The target is an acylphosphatase from Microbacteriaceae: MKRVHIIVTGTVQGVGFRYATKAEAERLGVTGWVRNVGSDRVEAEVQGDDDRVDEMQRWLQHGPPYAAVERINVGDAAIVDGEERFRILRTE

The starting binder is an antibody Fv: VH: QVQLVQSGAEVKKPGSSVKVSCKASGGSFIRYIIGWVRQAPGQGLEWVGSVIPVIGPANYARKFQGRVTITADKSSNIAYMELTSLRFEDTAVYYCARENDNVADPDDDDNDEDTEVWGQGTTVTVSS VL: QSALTQPPSASGSPGQSVTISCTGTYNDNDPYVFHSWYQQHAGKVPKLMIFEGEPADSGVPDRFSGSKSGNTASLTVSGLQAEDEADYYCSSISFGKFVEVFGGGTKLTVL

The two are predicted to dock like this:
């Protein structure tokens, strides 16, 4: 089990990115959250089995069909005990 | 708070065109889906089309393809829907909406900026 | 996919639960199809209540909930109150094809 912090930069807002991220997270059985940041970024934390988190991270490099990801930054994050769902948080 | 204010009611003859405007105040269109939905008297909601300003081109319901044009002016925060070759059955209230590609977490009482917002509606009456 | 089917009416007494169904053929090539429920009181603009089974914002009462199974989305209104009397519309939106469709609507009556 691991948790990662991810920032996706590009044409990633207004294209369904956050809801597509939640749908993919639910399909993979990972928990965490996603939100818009500023005007050109999506920020997420993803937690689950290592192979599932890796798969989620690979999906985030491309996103939904209308997204154009220019850059992705990934770092480690501390495990959150008892996290049971994937949420969409308010924009920052 | 974001408000969407639409242009006033219009009475049109069959075969003519109408262009409805939708202006955002207190917020922006740029990163949201701008949708157009109509409701004929006594009828349900019907999607007309939408534009995502960061992508550019709008998409339309098949029944309106060729008769509708939806645009958004990013600098003025005004969206437009133009419907041509008007028919009697186009009589309806036309709504614009600033739709989010997400909804806020319900546990956060302060997250109003991503809330879906609807305009007041524009009544278009087609009569001879 | 072109249509979402809802029952034209539903009813319940105060305090009861009512479930409204919404059935449609979704494009199985499109993993980015999302479902919504709107409430419209007579003479008012529609309000988004449920998106993908979750309340749309903090202003949506907890008694409104959504679920999905296969090609059917459901809206449940528990603890029914008089102010819940309204028209309810399901909607689906595809970000893969960028199309949206509404169901025909359900008139909910509180007895």
């Amino acid at each position: 089990m691991k948790r990662v912090h991810i920032i996706v930069t590009g044409t990633v807002q207004g294209v369904g990115f956050r809801y597509a991220t939640k749908a993919e997270a639910e399909r993979l059985g990972v928990t965490g959250w996603v939100r818009n940041v500023g005007s050109d970024r999506v920020e997420a934390e993803v937690q689950g089995d290592d192979d599932r988190v890796d798969e989620m991270q690979r999906w985030l490099q491309h996103g939904p069909p209308y997204a154009a990801v220019e850059r992705i930054n990934v770092g480690d994050a501390a495990i959150v005990d008892g996290e049971e769902r994937f949420r969409i948080l308010r924009t920052e | 708070q974001v408000q969407l204010v639409q242009s006033g009611a219009e009475v049109k003859k069959p075969g003519s065109s109408v262009k409805v405007s939708c202006k955002a105040s207190g917020g922006s269109f740029i990163r949201y889906i701008i949708g157009w939905v109509r409701q004929a008297p006594g009828q349900g909601l019907e999607w007309v089309g939408s534009v995502i300003p960061v992508i550019g081109p709008a998409n339309y319901a098949r029944k309106f393809q060729g008769r509708v044009t939806i645009t958004a002016d990013k600098s003025s925060n005004i969206a437009y829907m133009e419907l041509t070759s008007l028919r009697f059955e186009d009589t309806a209230v036309y709504y614009c909406a600033r739709e989010n590609d997400n909804v806020a977490d319900p546990d956060d009482d302060d997250n109003d900026e991503d809330t879906e917002v609807w305009g007041q509606g524009t009544t278009v009456t087609v009569s001879s | 996919q072109s249509a979402l089917t809802q029952p034209p009416s539903a009813s319940g007494s105060p305090g009861q639960s009512v479930t409204i169904s919404c059935t449609g053929t979704y494009n199985d090539n499109d993993p980015y199809v999302f479902h919504s429920w709107y409430q419209q009181h007579a003479g008012k603009v529609p309000k988004l209540m449920i998106f993908e089974g979750e309340p749309a914002d903090s202003g949506v009462p907890d008694r409104f909930s959504g679920s999905k199974s296969g090609n059917t989305a459901s809206l449940t209104v528990s603890g029914l109150q008089a102010e819940d009397e309204a028209d309810y519309y399901c909607s689906s939106i595809s970000f893969g094809k960028f199309v949206e469709v509404f169901g025909g609507g359900t008139k909910l009556t509180v007895l």

The site includes a loop from Gln13 to Gly16, the following helix with Arg18 and Tyr19, a patch around Trp59, Pro65 and Tyr66, and an arginine-rich stretch from Arg85 to Thr91. Target residues have no prefix, while H: and L: mark the binder's heavy and light chains, each numbered sequentially.

All structures and outcomes here are inferred from computer predictions, not measured. Each step is compared with the baseline, the best design so far.

Q: L:Phe34, in CDR-L1, rests against Tyr19. Is L:phenylalanine 34 to asparagine expected to increase affinity?

A: No, a decrease is expected. The variant cannot be placed reliably on the target, but a polar amide is probably a poor partner for the tyrosine ring.

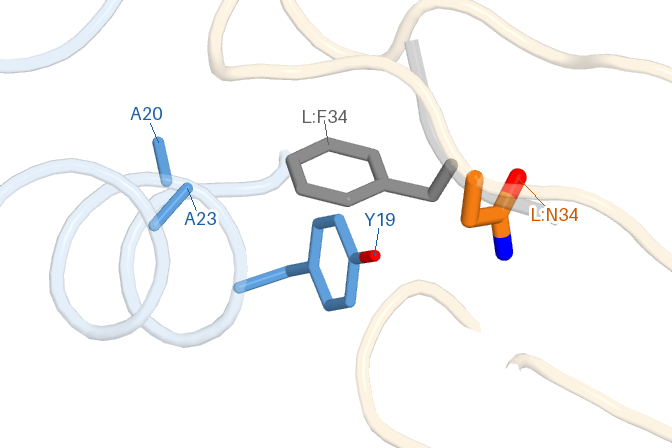
L:Phenylalanine 34 to asparagine near Tyr19, Ala20 and Ala23, with the old side chain gray, the new one orange and target residues blue. In every panel, a dashed line is a polar contact in that particular model; the text counts only contacts that most of the models share.

Q: H:Asn111, in CDR-H3, grazes Arg90. If we swap in H:asparagine 111 to aspartate, does the binder hold on any differently?

A: Not really; the predicted hold is about the same. Aspartate also just grazes Arg90, forming no salt bridge.

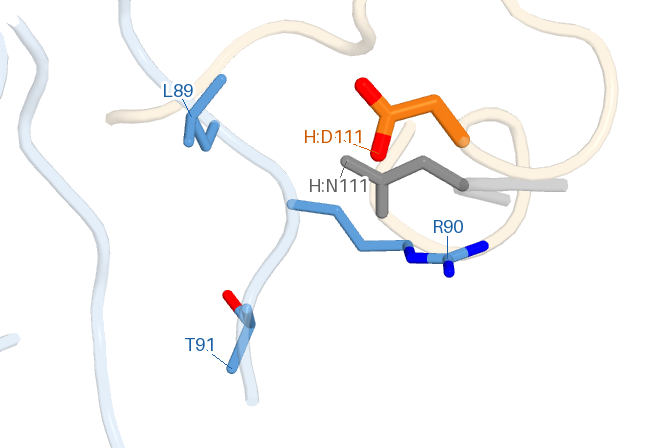
H:Asparagine 111 to aspartate near Leu89, Arg90 and Thr91.

Q: The framework residue L:Phe51 also leans on Tyr19. Would L:phenylalanine 51 to leucine make binding worse or better?

A: Neither, in the prediction. Leucine makes no lasting target contact, so this ring's contribution appears dispensable.

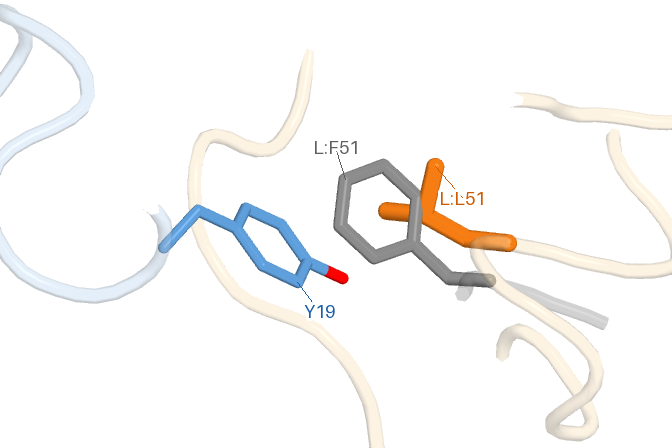
L:Phenylalanine 51 to leucine near Tyr19.

Q: L:Tyr32, in CDR-L1, lies against Ala20, Trp59 and Pro65 and hydrogen bonds to Trp59. Should L:tyrosine 32 to isoleucine count as a gain-of-binding mutation?

A: No, it is predicted to lose binding, and its placement is uncertain. Isoleucine has neither the broad ring nor the hydroxyl that seem to suit this patch.

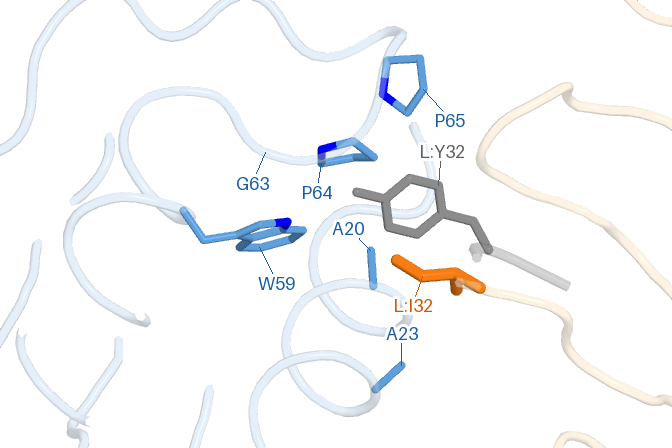
L:Tyrosine 32 to isoleucine near Ala20, Trp59 and Pro65.

Q: H:Asn100, in CDR-H3, only brushes Arg18. What does H:asparagine 100 to tyrosine do to complex formation?

A: It is predicted to leave it essentially unaffected. The ring settles against Tyr19, but H:Asp101 loses contact with Gly16, perhaps cancelling the benefit.

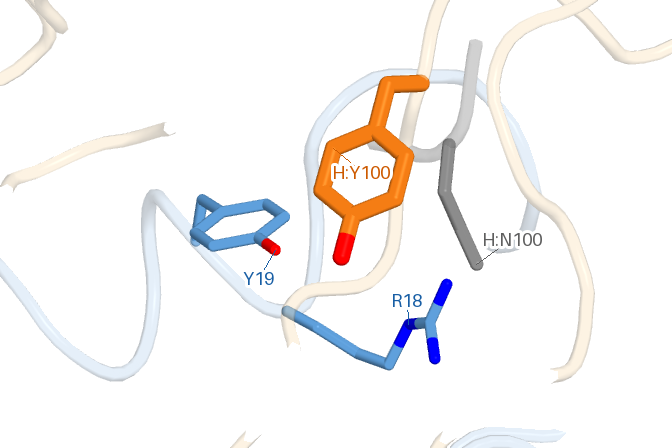
H:Asparagine 100 to tyrosine near Arg18 and Tyr19.

Q: H:Asp101, in CDR-H3, hydrogen bonds to the backbone of Gly14, Val15 and Gly16 and forms a salt bridge with Arg18, while L:Tyr32 sits against Trp59. What happens to affinity with H:aspartate 101 to tyrosine plus L:tyrosine 32 to glutamate?

A: Predicted affinity falls, and no dependable arrangement emerges. Both mutations remove well-connected side chains, so we cannot apportion the blame.

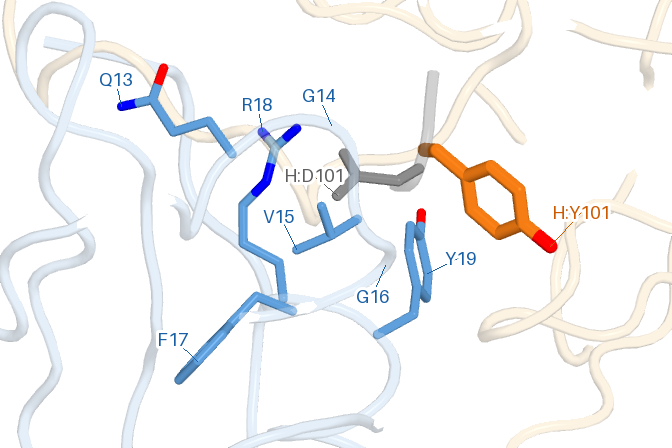
H:Aspartate 101 to tyrosine, laid onto the baseline's pose, near Gly14 through Arg18.

Q: H:Asn111 sits at the edge of Arg90. Is H:asparagine 111 to arginine expected to increase affinity?

A: No, little change is expected, though this variant's position on the target is uncertain. With either charge tolerated, the side chain probably matters little in this baseline.

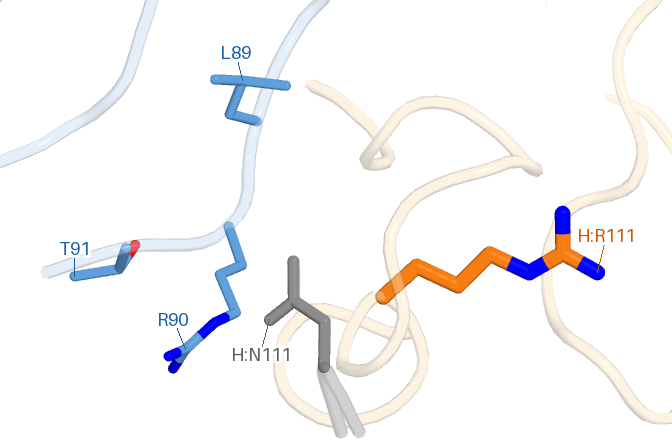
H:Asparagine 111 to arginine near Leu89, Arg90 and Thr91.

Q: H:Asn102, in CDR-H3, hydrogen bonds to Arg18 and touches Tyr19 and Ile88. With H:asparagine 102 to glycine, does the binder hold on differently?

A: Yes, it is predicted to hold on far better, and this becomes the baseline. Glycine bonds to Arg18 through its backbone, and H:Asp101 gains a backbone hydrogen bond with Tyr19, although H:Asp107 loses its salt bridge to Arg85. Shedding the side chain may let the loop seat more snugly against the helix.

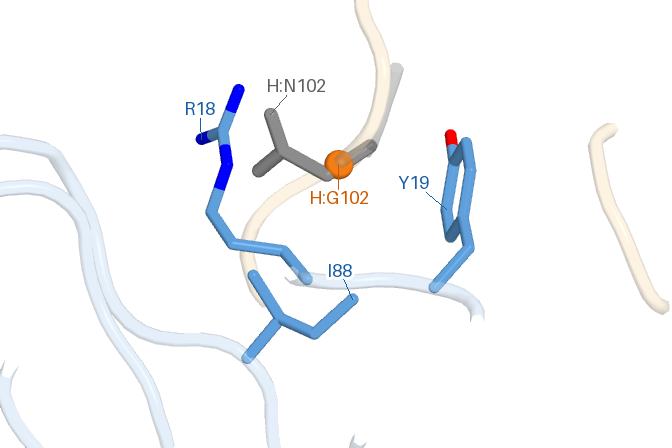
H:Asparagine 102 to glycine near Arg18, Tyr19 and Ile88.

Q: H:Glu113, in CDR-H3, skims Arg90 and Thr91. Would H:glutamate 113 to aspartate make binding worse or better?

A: Neither is predicted. The shorter acid slips out of contact, apparently with little to lose.

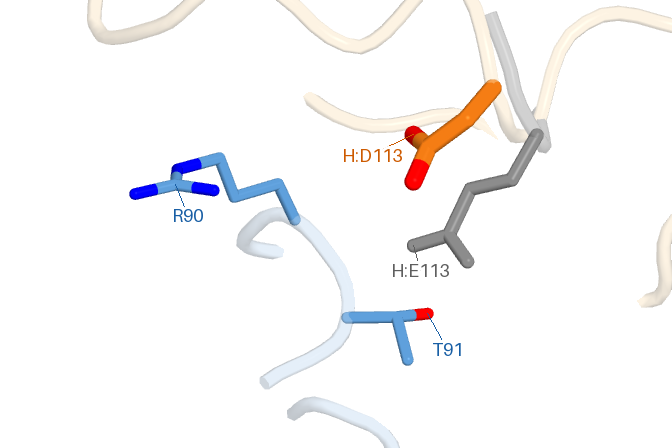
H:Glutamate 113 to aspartate near Arg90 and Thr91.

Q: H:Ile30, in CDR-H1, has no consistent target contact. Is H:isoleucine 30 to lysine a gain-of-binding mutation?

A: No, it is computed to be neutral. Lysine also stays clear of the target, which probably explains the tolerance.

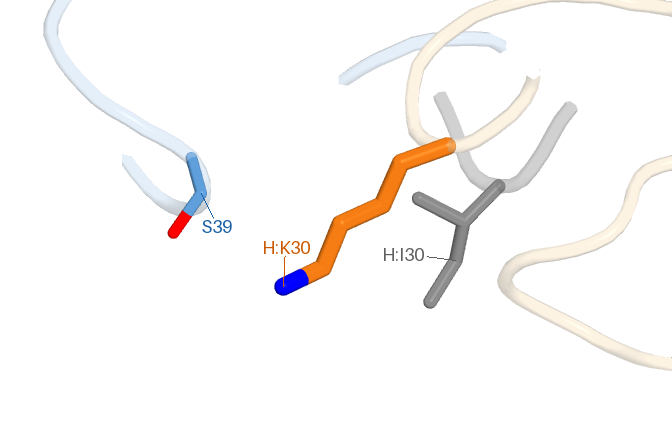
H:Isoleucine 30 to lysine near Ser39.

Q: L:Tyr32 meets Ala20 and Trp59, while L:Phe95, in CDR-L3, covers Gly16 and Tyr19. How does complex formation respond to L:tyrosine 32 to valine plus L:phenylalanine 95 to leucine?

A: It is predicted to be strongly disfavoured, with no trustworthy pose. Smaller aliphatic groups probably cannot cover what the rings did, though we cannot separate the two mutations.

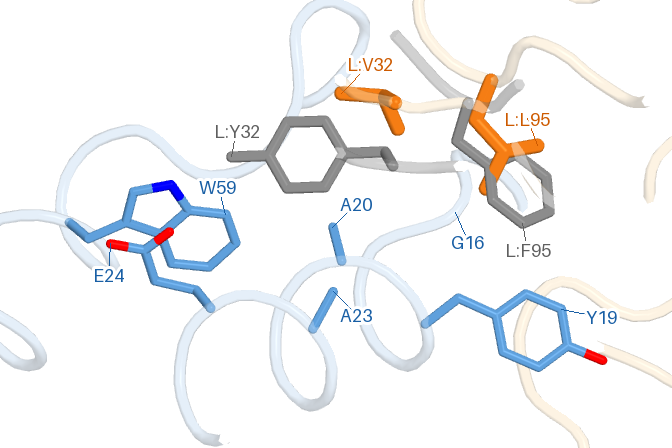
L:Tyrosine 32 to valine and L:phenylalanine 95 to leucine near Gly16, Tyr19, Ala20 and Trp59.

Q: H:Asp114, in CDR-H3, forms a salt bridge with Arg18. What happens to affinity with H:aspartate 114 to glutamate?

A: Predicted affinity holds steady. Glutamate keeps the bridge and adds hydrogen bonds to Thr91, which bring no evident benefit. Either acid seems to serve.

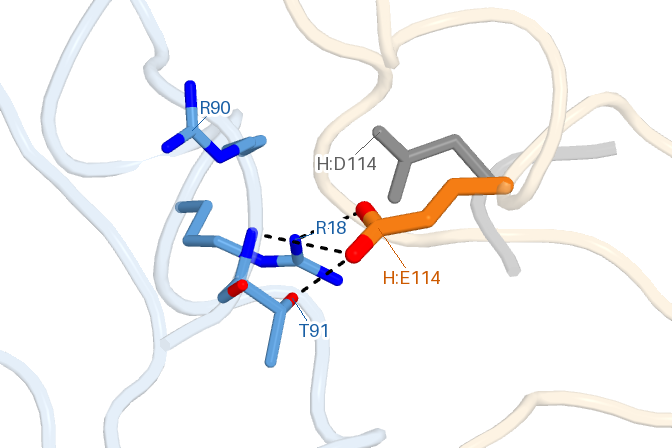
H:Aspartate 114 to glutamate near Arg18, Arg90 and Thr91.

Q: H:Asp101 now bonds to the backbone from Gly14 through Phe17, as well as to Arg18 and Tyr19. Is H:aspartate 101 to serine expected to increase affinity?

A: No, a large decrease is expected. Serine touches Gly14 and hydrogen bonds to Arg18, but the salt bridge and backbone bonds vanish, as does H:Asp105's bond to Ile88. Backbone amides at the start of a helix often cradle an anion, and a neutral hydroxyl is likely a poor substitute.

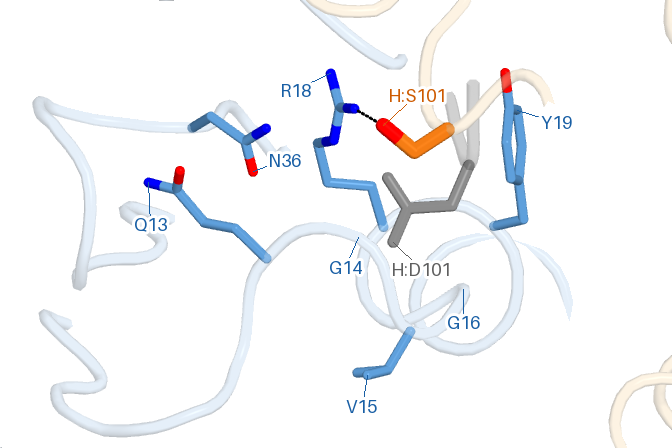
H:Aspartate 101 to serine near Gly14, Val15, Gly16, Arg18 and Tyr19.

Q: L:Phe34 now touches both Tyr19 and Ala23. With L:phenylalanine 34 to valine, does the binder hold on differently?

A: Yes, it is predicted to hold on better, and we carry it forward. Valine keeps the Tyr19 contact, while H:Asn111 and H:Asp114 gain bonds to the Thr91 backbone and H:Asp101 lets go of Gly14. Given the asparagine result on an earlier baseline, this position seems to need a nonpolar group but not a ring.

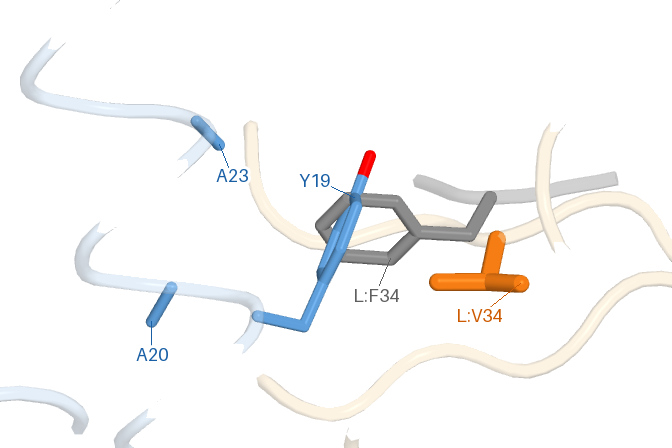
L:Phenylalanine 34 to valine near Tyr19, Ala20 and Ala23.

Q: H:Ala104, in CDR-H3, rests on Arg90. Would H:alanine 104 to proline make binding worse or better?

A: Better, in the prediction, so it joins the baseline. Proline contacts Leu89 as well as Arg90, and its ring may also stiffen the loop in a useful shape.

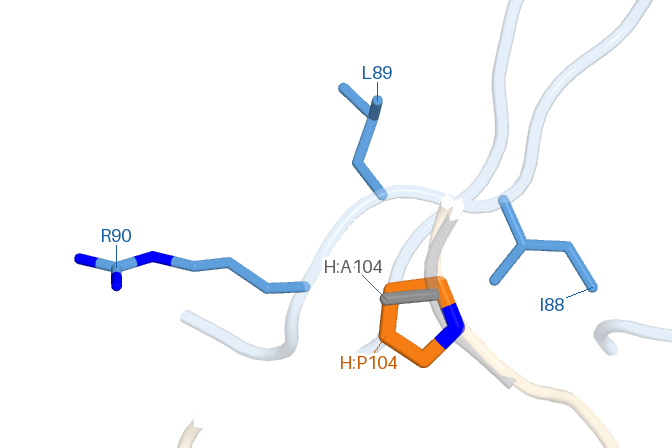
H:Alanine 104 to proline near Ile88, Leu89 and Arg90.

Q: H:Arg31, in CDR-H1, touches Gln13 and shares a backbone hydrogen bond with Gly14, while L:Gly96, in CDR-L3, grazes Pro65 and Tyr66. Is H:arginine 31 to asparagine plus L:glycine 96 to threonine a gain-of-binding variant?

A: Yes, it is predicted to gain binding, and both mutations are kept. Asparagine preserves the old contacts and adds Ser39, hydrogen bonding to its backbone, while threonine remains peripheral. The Ser39 bond may help, but neither mutation is tested alone.

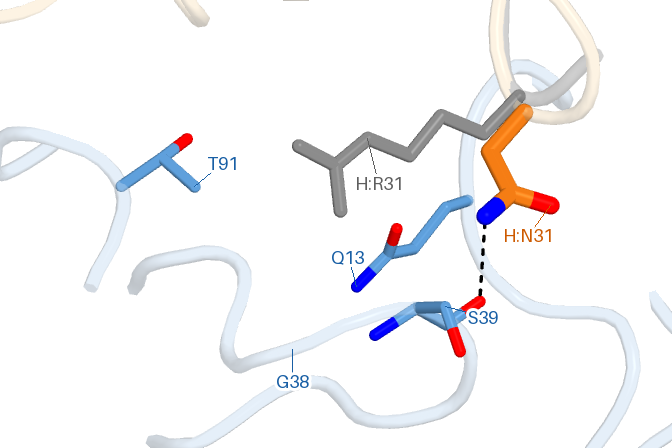
H:Arginine 31 to asparagine near Gln13, Gly38, Ser39 and Thr91.

Q: H:Glu113 now lies against Thr91. In this baseline, what does H:glutamate 113 to aspartate do to complex formation?

A: It is predicted to be disfavoured. Aspartate loses the contact, and neighbouring H:Asp114 comes away from Arg90 and Thr91. The same mutation was neutral earlier, so length seems to matter once this part of the loop engages the target.

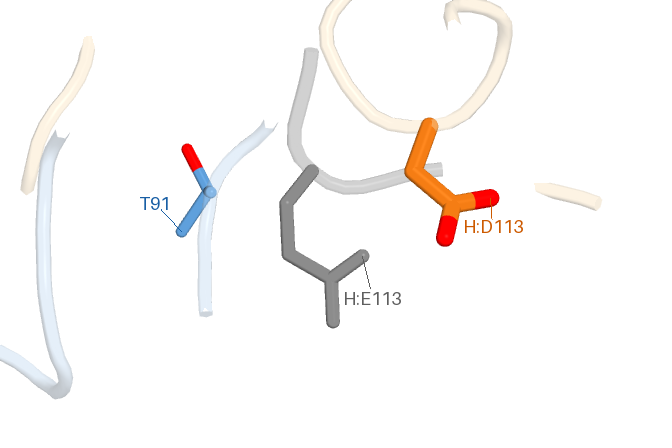
H:Glutamate 113 to aspartate near Thr91.

Q: H:Asn100 now hydrogen bonds to Arg18. What happens to affinity with H:asparagine 100 to threonine?

A: Predicted affinity falls sharply. Threonine hardly reaches Arg18, and H:Asp101 loses its bonds to Phe17 and Tyr19. Tyrosine was tolerated before the Arg18 bond formed, so asparagine may have since become a brace for its neighbour.

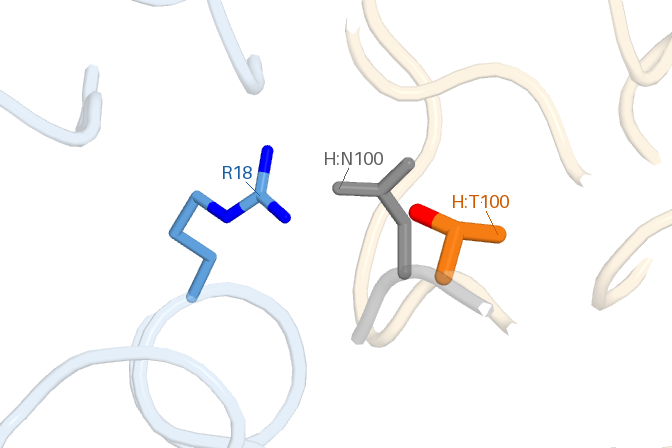
H:Asparagine 100 to threonine near Arg18.

The best design carries H:Asn31, H:Gly102, H:Pro104, L:Val34 and L:Thr96. It is predicted to bind far better than the start, with a confidently modelled interface: VH: QVQLVQSGAEVKKPGSSVKVSCKASGGSFINYIIGWVRQAPGQGLEWVGSVIPVIGPANYARKFQGRVTITADKSSNIAYMELTSLRFEDTAVYYCARENDGVPDPDDDDNDEDTEVWGQGTTVTVSS VL: QSALTQPPSASGSPGQSVTISCTGTYNDNDPYVVHSWYQQHAGKVPKLMIFEGEPADSGVPDRFSGSKSGNTASLTVSGLQAEDEADYYCSSISFTKFVEVFGGGTKLTVL

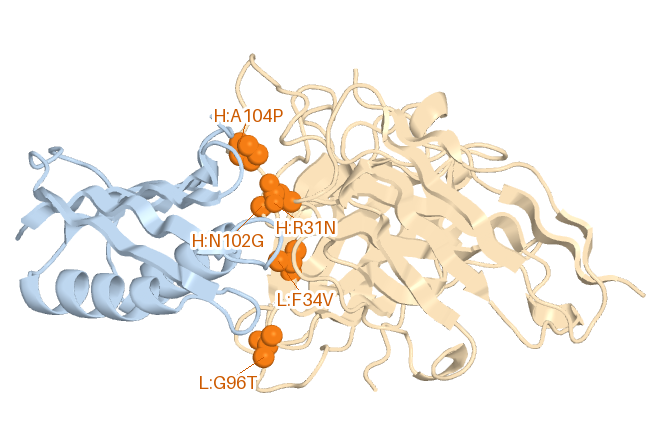
The final complex, with the target pale blue, the binder pale orange and the changed side chains as orange spheres.

What does this target want? The predictions favour an aspartate at H:101, bonded to the backbone from Gly14 to Phe17 and paired with Arg18. Around it they favour asparagine at H:100, glycine at H:102 and an acid at H:114. Along Leu89 to Thr91, they favour proline at H:104 and the reach of glutamate at H:113.

On the light chain, they favour tyrosine at L:32 against Trp59 and a compact nonpolar residue at L:34 against Tyr19. L:Phe95 and the pairing of H:Asn31 with L:Thr96 look worth keeping, although their individual contributions are unresolved.

The predictions argue against removing the H:101 carboxylate or the L:32 ring, placing a polar amide at L:34, or shortening H:100 or H:113 once they engage the target. Simply adding charge at the margins, as at H:30 or H:111, brings no predicted gain.